Our target is a bacterial DUF2007 domain-containing protein, with this sequence: MAFSLFRVKYVPVYTAFDVNRAWIVQEKLLCNGIKASIEVESCTQADLCASKASYSVCVPGNKANKAKELLDK

We start from this antibody Fv, numbered sequentially along each chain: VH: EVQLLESGGGLVQPGGSLRLSCAASGFTFSKSSMSWVRQAPGKGLEWVSTIRAGGSGPYDAESVKGRFTISRDNSKNTLYLQMNSLRAEDTAVYYCAKHKIVDLDGGLARYFDPWGQGTLVTVSS VL: QSALTQPRSVSGSPGQSVTISCTGTRSDIIGNSYVSWYQQHPGKAPKVIIYDASRRPSGVPDRFSGSKSGNTASLTISGLQAEDEADYYCSAFGFKRLLFGGGTKVTVL

This is the structural model for those sequences.
């Protein structure tokens, strides 16, 4: 019986309603050695729902501060 | 100076296989996303495949999906394209191209810079 | 065929301006994409001249300008010079897809 792989917990560091913006942010993080994923979220929050899904760029929790610094101007 | 040099092109029969290489220098290869773009003789540019830094991807054009495999060896600063089940319509100059990401006020932008000089693949009986 | 439509050719006399359009075959392609333009002289690799629809990389003359509106991107070459005779390709960079236009040959008369 194969065991499930343990996963490092990923946390969002950037969110957009345009997948192309999320995609290029993800690429910047990858180019700086930070693993990153894009998660598509259901529109369940009234404040953020505009008939579009949201796209969150997520990184390992221990890389969140470094990722946010790289994305800041 | 950033340089990209493709090799491995040549004449091959339909149904055959060929592996292209792209030697990279002048930048940290492992931190760059890379693409193959091809151009049939007398025709326009066509994106083929992308492999991103950090192992995300690969992503292939529909016309080559299942037949071509992009890969990289970061220890050798080399990008590869394994081409299988070649067809006459795969005849083209194959370019490797580096993704460049620039910071802008209010966001990011991405484009291909630089490009290699290309290597010709001819698929003919 | 190509998801981005460009005219096959445009021409102008030295010193004049030419404009090349790039229109998505679906109405949302250009508006939802990062647009760049590439110049290619015969026998040479492409070279980027415009990125993010309107920005020039270092070393590209300011007679090259770009814009994007709705589903159309435009490249304008003002002060046309003989070395501007080349093929020009728009591209649209989006999620998991990269698209190129069919190319436009610029002829300097």
């Amino acid at each position: 019986m194969a065991f499930s792989l343990f996963r490092v917990k990923y946390v969002p560091v950037y969110t957009a309603f345009d997948v192309n913006r999320a995609w290029i942010v993800q690429e910047k993080l990858l180019c700086n050695g930070i693993k990153a994923s894009i998660e598509v979220e259901s529109c369940t929050q009234a404040d953020l729902c505009a008939s579009k899904a949201s796209y969150s760029v997520c990184v390992p929790g221990n890389k969140a501060n470094k990722a946010k610094e790289l994305l800041d101007k | 100076e950033v340089q990209l040099l493709e090799s491995g092109g040549g004449l091959v029969q339909p149904g055959g296989s060929l592996r292209l290489s792209c030697a990279a220098s002048g930048f940290t290869f492992s931190k760059s996303s890379m693409s193959w773009v091809r151009q049939a003789p007398g025709k326009g540019l066509e994106w083929v495949s992308t492999i991103r830094a950090g192992g995300s991807g690969p992503y292939d054009a529909e016309s080559v999906k299942g037949r071509f495999t992009i890969s990289r060896d970061n220890s050798k600063n080399t990008l590869y394209l394994q081409m299988n089940s070649l067809r006459a319509e795969d005849t083209a100059v194959y370019y490797c191209a580096k993704h460049k990401i620039v910071d802008l006020d209010g966001g990011l932008a991405r484009y291909f810079d630089p490009w290699g000089q290309g290597t010709l693949v001819t698929v003919s009986s | 065929q190509s998801a981005l439509t460009q005219p096959r050719s445009v021409s102008g006399s030295p010193g004049q301006s030419v404009t090349i359009s790039c229109t998505g075959t679906r109405s949302d392609i250009i508006g939802n994409s990062y647009v760049s333009w590439y110049q290619q002289h015969p026998g040479k690799a492409p070279k980027v001249i415009i990125y993010d629809a309107s920005r020039r990389p270092s070393g590209v003359p300011d007679r090259f300008s770009g814009s994007k509106s709705g589903n159309t991107a435009s490249l304008t070459i003002s002060g046309l010079q003989a070395e501007d005779e080349a093929d020009y390709y728009c591209s649209a960079f989006g999620f998991k897809r990269l698209l190129f236009g069919g190319g436009t040959k610029v002829t300097v008369l």

Every structure and binding effect here is computed, and would take an experiment to confirm.

We begin with heavy Y59→F + heavy G106→L, and the predicted change in binding is a decrease. Heavy Y59, in CDR-H2, rests against target W23, while heavy G106, in CDR-H3, just grazes target K73. One mutation removes a hydroxyl, and the other trades a flexible glycine for a bulky side chain. The candidate has no reliable modelled placement, so we cannot say which matters, and we keep the starting sequence as our working design.

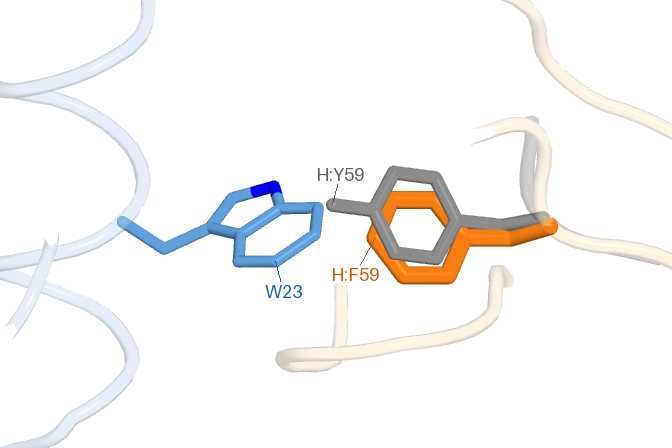
Heavy Y59→F beside target W23, overlaid on the earlier pose, with the old side chain gray, the new one orange and the target blue. Each close-up shows one of several predicted models, with close polar atoms joined by dashes; the description keeps to bonds found in a majority of the models.

The light S33→N + light G94→A candidate, set against the working design, is predicted to be a stronger binder. Both original residues only brush target N20. The longer asparagine in CDR-L1 now hydrogen bonds to it, as two amides readily can, while the alanine in CDR-L3 makes glancing contact with target N20 and W23. The new bond may explain the gain, but the mutations arrive together, and we carry both forward.

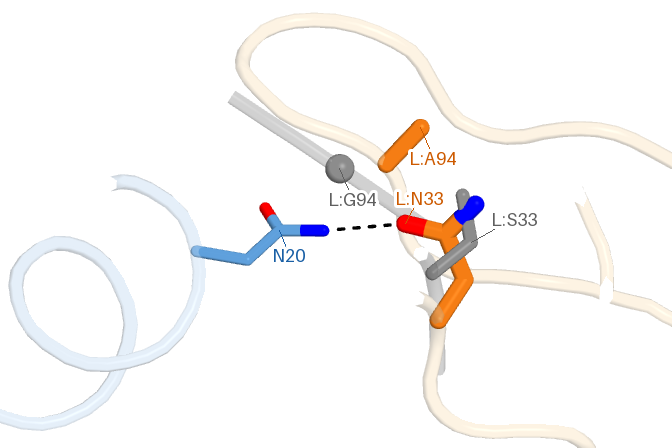
Light S33→N + light G94→A around target N20.

Looking at light F95→L, the computed verdict is strongly unfavorable. This CDR-L3 phenylalanine lies against target V19 and W23 and makes a backbone hydrogen bond to target N20. Leucine is still hydrophobic, yet it yields no convincing complex. That suggests the broad, flat ring matters beside the tryptophan, and the phenylalanine stays.

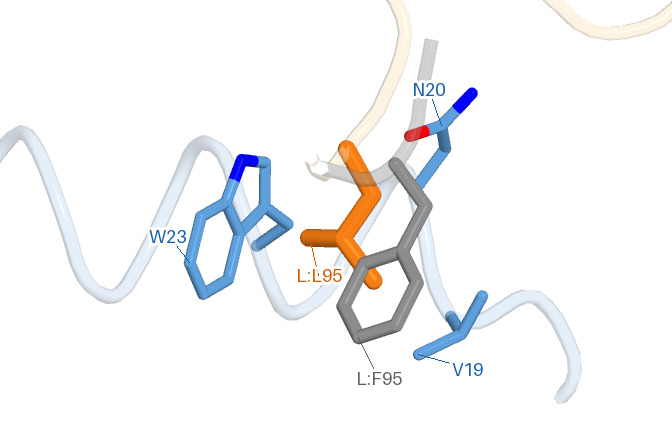
Light F95→L, overlaid on the earlier pose, with target V19, N20 and W23.

Light F95→G greatly weakens predicted binding. Glycine could in principle keep the backbone bond to target N20, but it has no side chain to cover target V19 and W23, and no dependable pose emerges. The backbone alone seems insufficient here, so we set this candidate aside.

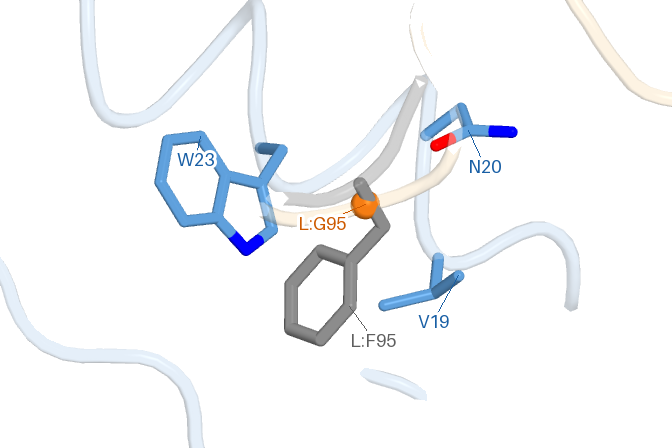
Light F95→G with target V19, N20 and W23.

For heavy L108→N + light Y34→N, the expected consequence for complex formation is a large loss. In the working design, heavy L108 of CDR-H3 covers target I24, V25 and K28. Light Y34 of CDR-L1 leans on target R21 and I24 and hydrogen bonds to that arginine. Small polar amides probably make poor partners for this largely nonpolar stretch of helix. With no trustworthy structure we cannot divide the blame, and we keep neither.

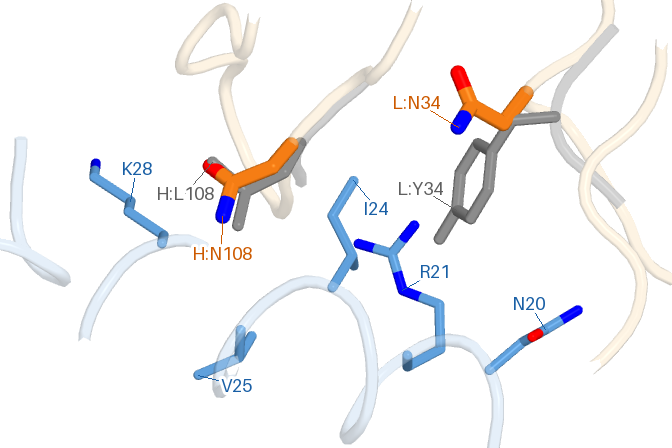
Heavy L108→N + light Y34→N, overlaid on the earlier pose, with target N20, R21, I24, V25 and K28.

With light A94→N, the predicted change in binding is a steep decrease. The alanine only skims target N20 and W23, and the asparagine candidate cannot be placed with confidence. Such faint contacts do not explain so large an effect. The working design keeps its alanine.

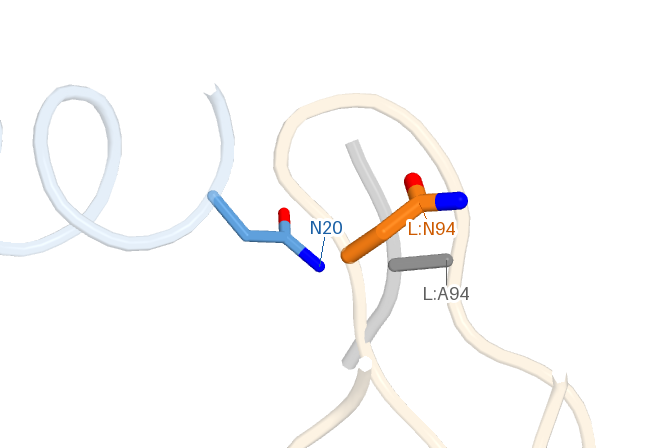
Light A94→N near target N20, overlaid on the earlier pose.

The heavy G106→L + light F93→Y candidate is modelled as roughly equivalent to the working design. Neither glycine nor leucine at heavy 106 holds a lasting contact with the target. In CDR-L3, light F93 hardly reaches target N20, whereas tyrosine settles against target W23 and hydrogen bonds to target E27. The added contacts bring no net benefit in this pairing, and neither mutation is adopted.

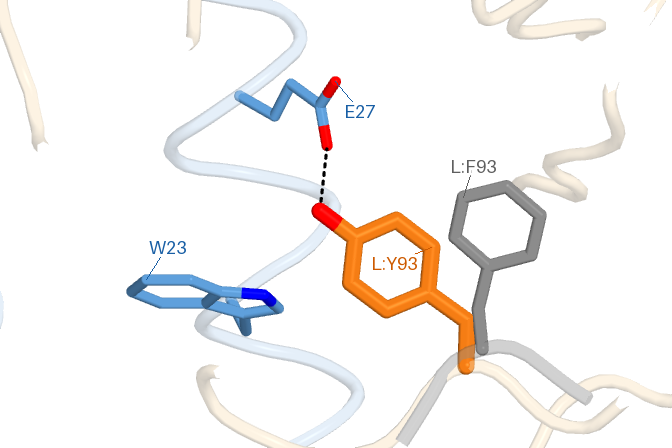
Light F93→Y with target W23 and E27.

Turning to heavy R110→F, the computed verdict is neutral. This CDR-H3 arginine lies along target I24 and E27 and forms a salt bridge with the glutamate. Phenylalanine keeps only the contact with I24, but heavy R52 picks up a salt bridge to target E27, which may compensate. Meanwhile, light N32 and N33 lose their hydrogen bonds to target N20, as light N32 meets target D18 and light F93 closes on target N20. We stay with arginine.

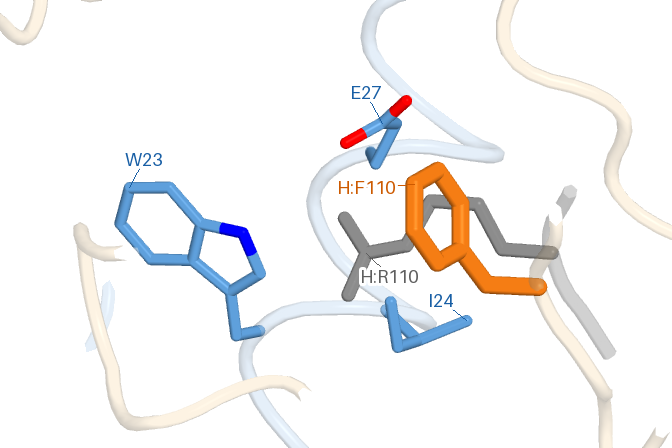
Heavy R110→F with target W23, I24 and E27.

Light F93→I strengthens predicted binding. Where the phenylalanine merely brushes target N20, isoleucine nestles against target N20, W23 and I24 and adds a backbone hydrogen bond to N20. Its compact, branched shape plausibly fits this helix face better than either aromatic ring. The neighbors adjust too: heavy S33 presses against target E27 and light L98 against target W23, while light K96 eases off that tryptophan and light N32 and N33 give up their bonds to target N20. This becomes the working design.

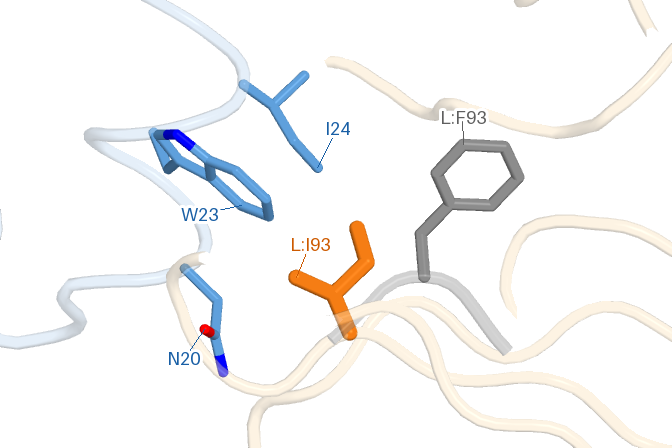
Light F93→I with target N20, W23 and I24.

For light K96→H + light R97→M, the modelled consequence is a major loss of binding. Both CDR-L3 residues sit at the fringe of target W23, and replacing them leaves no credible pose. Their charges or their influence on loop shape could matter, but the direct contacts offer no explanation. Both original residues remain.

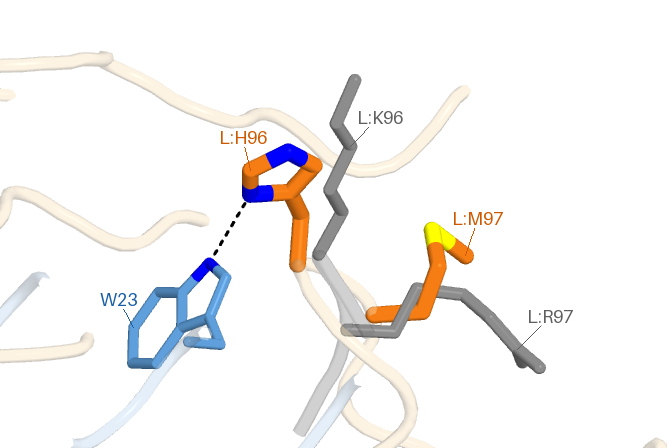
Light K96→H + light R97→M near target W23.

With heavy D103→E + heavy R110→K, the computed change in binding is a decrease. Both CDR-H3 mutations conserve charge. Glutamate preserves the aspartate's salt bridge to target K28, and lysine bridges to target E27, whereas the arginine in this working design rests only on target I24. New contacts appear elsewhere, including heavy K31 with target C31, but light I93 loses its packing against target N20 and I24, and heavy S33 its packing against target E27. Those losses may outweigh the extra salt bridge, and we drop the pair.

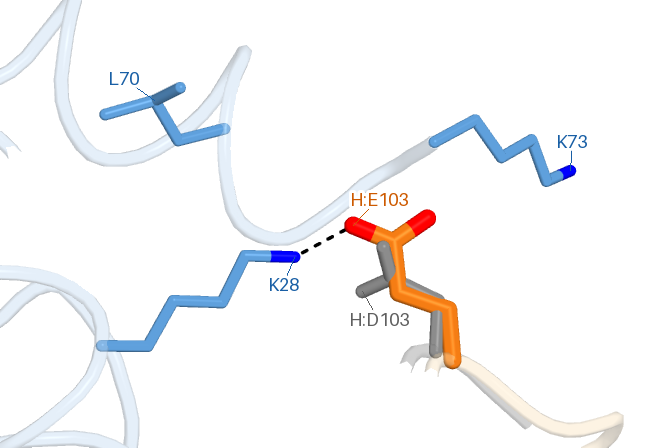
Heavy D103→E with target K28, L70 and K73.

The heavy Y59→F + heavy I101→T candidate, compared with the working design, is predicted to be a far weaker binder. Heavy Y59 contacts target W23, and heavy I101, in CDR-H3, lies across target E27 and K28. Threonine is smaller and more polar, so it may cover the carbon stems of those charged side chains poorly. That is only an inference, since two residues change and the pose is uncertain. Neither goes forward.

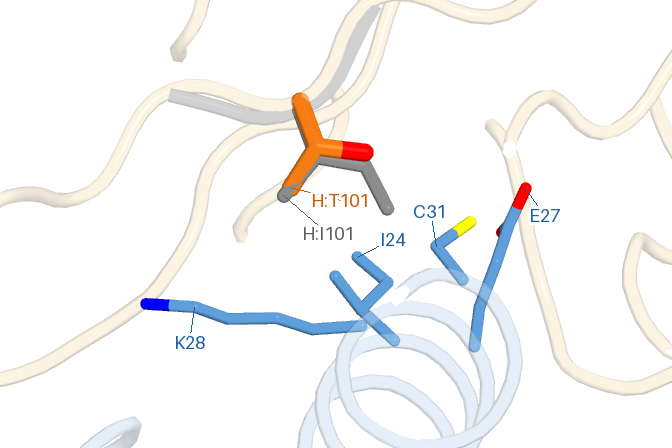
Heavy I101→T, overlaid on the earlier pose, with target I24, E27, K28 and C31.

Looking at heavy R52→T + heavy I101→F, the predicted verdict is strongly unfavorable. Heavy R52, in CDR-H2, lies against target W23 and E27 and hydrogen bonds to target Q26 and the W23 backbone; threonine just grazes target L30. Phenylalanine at heavy 101 keeps target E27 but exchanges K28 for I24 and C31. The whole pose shifts, parting heavy L108 from target V25 and breaking the backbone bond from light I93 to target N20. Either mutation could drive that movement, and we discard both.

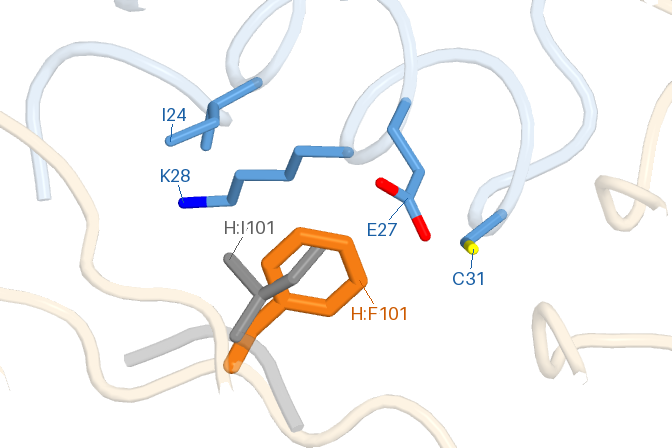
Heavy I101→F with target I24, E27, K28 and C31.

Light R97→F sharply weakens modelled binding. The arginine scarcely touches target W23, and the phenylalanine makes no persistent contact at all. But notice what happens nearby: light I93 loses its backbone bond to target N20 and its packing on target N20 and W23. The arginine may therefore help hold CDR-L3 in shape, which would also fit the earlier loss involving methionine here. We retain it.

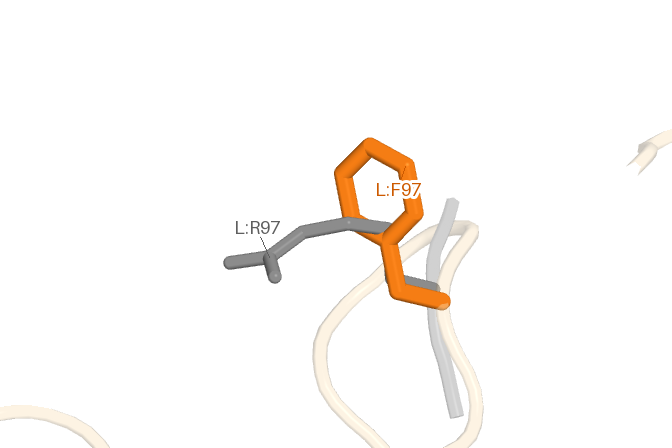
Light R97→F, with no target residue close enough to be drawn.

For heavy S33→D, the expected consequence for complex formation is a large loss. This CDR-H1 serine sits snugly against target E27 and hydrogen bonds to it. Aspartate would put a negative charge beside that glutamate, so repulsion is a likely cause, although we have no reliable pose to check. The serine stays.

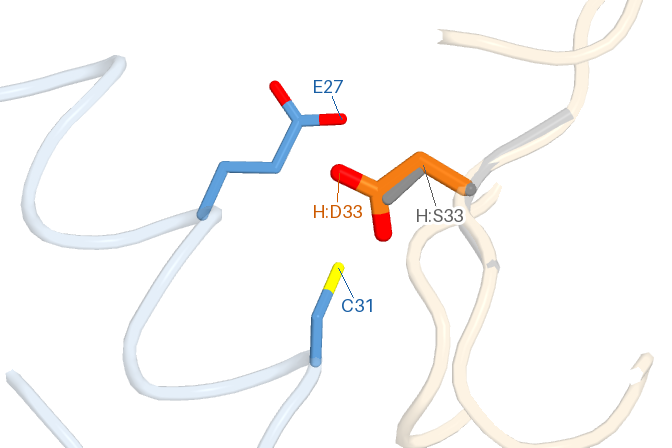
Heavy S33→D, overlaid on the earlier pose, with target E27 and C31.

With heavy Y59→F alone, the predicted change in binding is essentially none, and we keep tyrosine. Either ring lies against target W23, so the hydroxyl appears dispensable. This points to heavy I101→T as the main liability when those two were combined on this same design. The loss with heavy G106→L, on the starting sequence, remains unexplained.

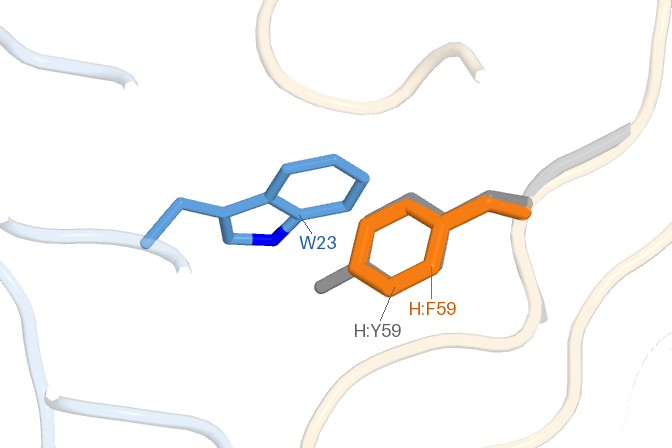
Heavy Y59→F beside target W23.

The light N33→T + light F95→L candidate, set against the working design, is computed to bind far more weakly. By now light N33 only brushes target N20, while light F95 still covers target V19 and W23 and bonds through its backbone to N20. No convincing complex forms in the model. Since this leucine was very costly on its own, losing the ring is the likelier cause, and we take neither mutation.

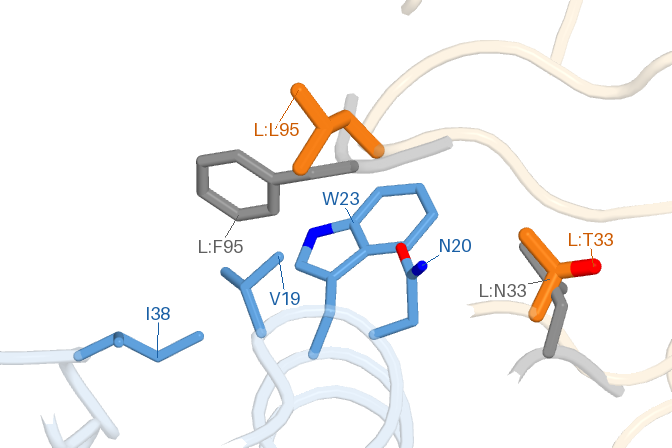
Light N33→T + light F95→L with target V19, N20, W23 and I38.

Turning to heavy R52→Q + light A94→E, the predicted verdict is favorable. Glutamine gives up the arginine's contacts with target W23, Q26 and E27 and rests on target L30 instead. The glutamate, much like the alanine, stays peripheral, skimming target N20 and now W23. Elsewhere, heavy R110 gains packing on target E27 and light F95 reaches target I38. The benefit may come from that resettling, though we cannot credit either mutation alone. We carry both forward.

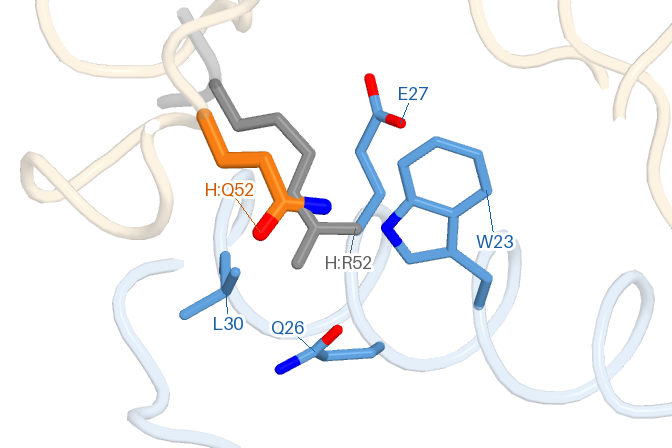
Heavy R52→Q with target W23, Q26, E27 and L30.

That gives us the best design overall, which differs from the start by heavy R52→Q + light S33→N + light F93→I + light G94→E. It is predicted to bind far better than the starting antibody, with moderate confidence in the modelled interface.

Here is its sequence: VH: EVQLLESGGGLVQPGGSLRLSCAASGFTFSKSSMSWVRQAPGKGLEWVSTIQAGGSGPYDAESVKGRFTISRDNSKNTLYLQMNSLRAEDTAVYYCAKHKIVDLDGGLARYFDPWGQGTLVTVSS VL: QSALTQPRSVSGSPGQSVTISCTGTRSDIIGNNYVSWYQQHPGKAPKVIIYDASRRPSGVPDRFSGSKSGNTASLTISGLQAEDEADYYCSAIEFKRLLFGGGTKVTVL

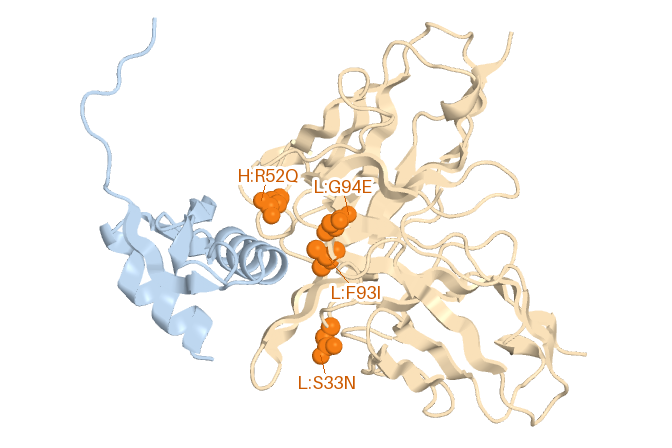
The whole final complex, with the target pale blue, the binder pale orange and the side chains that differ from the start as orange spheres.

So what does this target want? The predictions favor well-fitted nonpolar side chains along its helix from V19 to C31. On the light chain, that means an aromatic ring at 95 over target V19 and W23, a branched isoleucine at 93 against target N20, W23 and I24, and backbone hydrogen bonds from both to N20. On the heavy chain, either tyrosine or phenylalanine at 59 suits target W23. Light Y34 and the aliphatic heavy I101 and L108 cover more of the helix and appear worth keeping, though they were changed only in pairs.

Around target E27, the favored design offers hydrogen bonds from heavy S33 and H99 and a salt bridge from heavy R110, which phenylalanine could replace in an earlier design. Heavy D103 pairs with target K28. Glutamine at heavy 52 and glutamate at light 94 are favored together.

The predictions argue against an acid at heavy 33, a smaller nonaromatic residue at light 95, asparagine at light 94, and probably small polar substitutes for the aliphatic contacts. They also favor leaving light R97 in place, since a residue that hardly touches the target may still position the ones that do.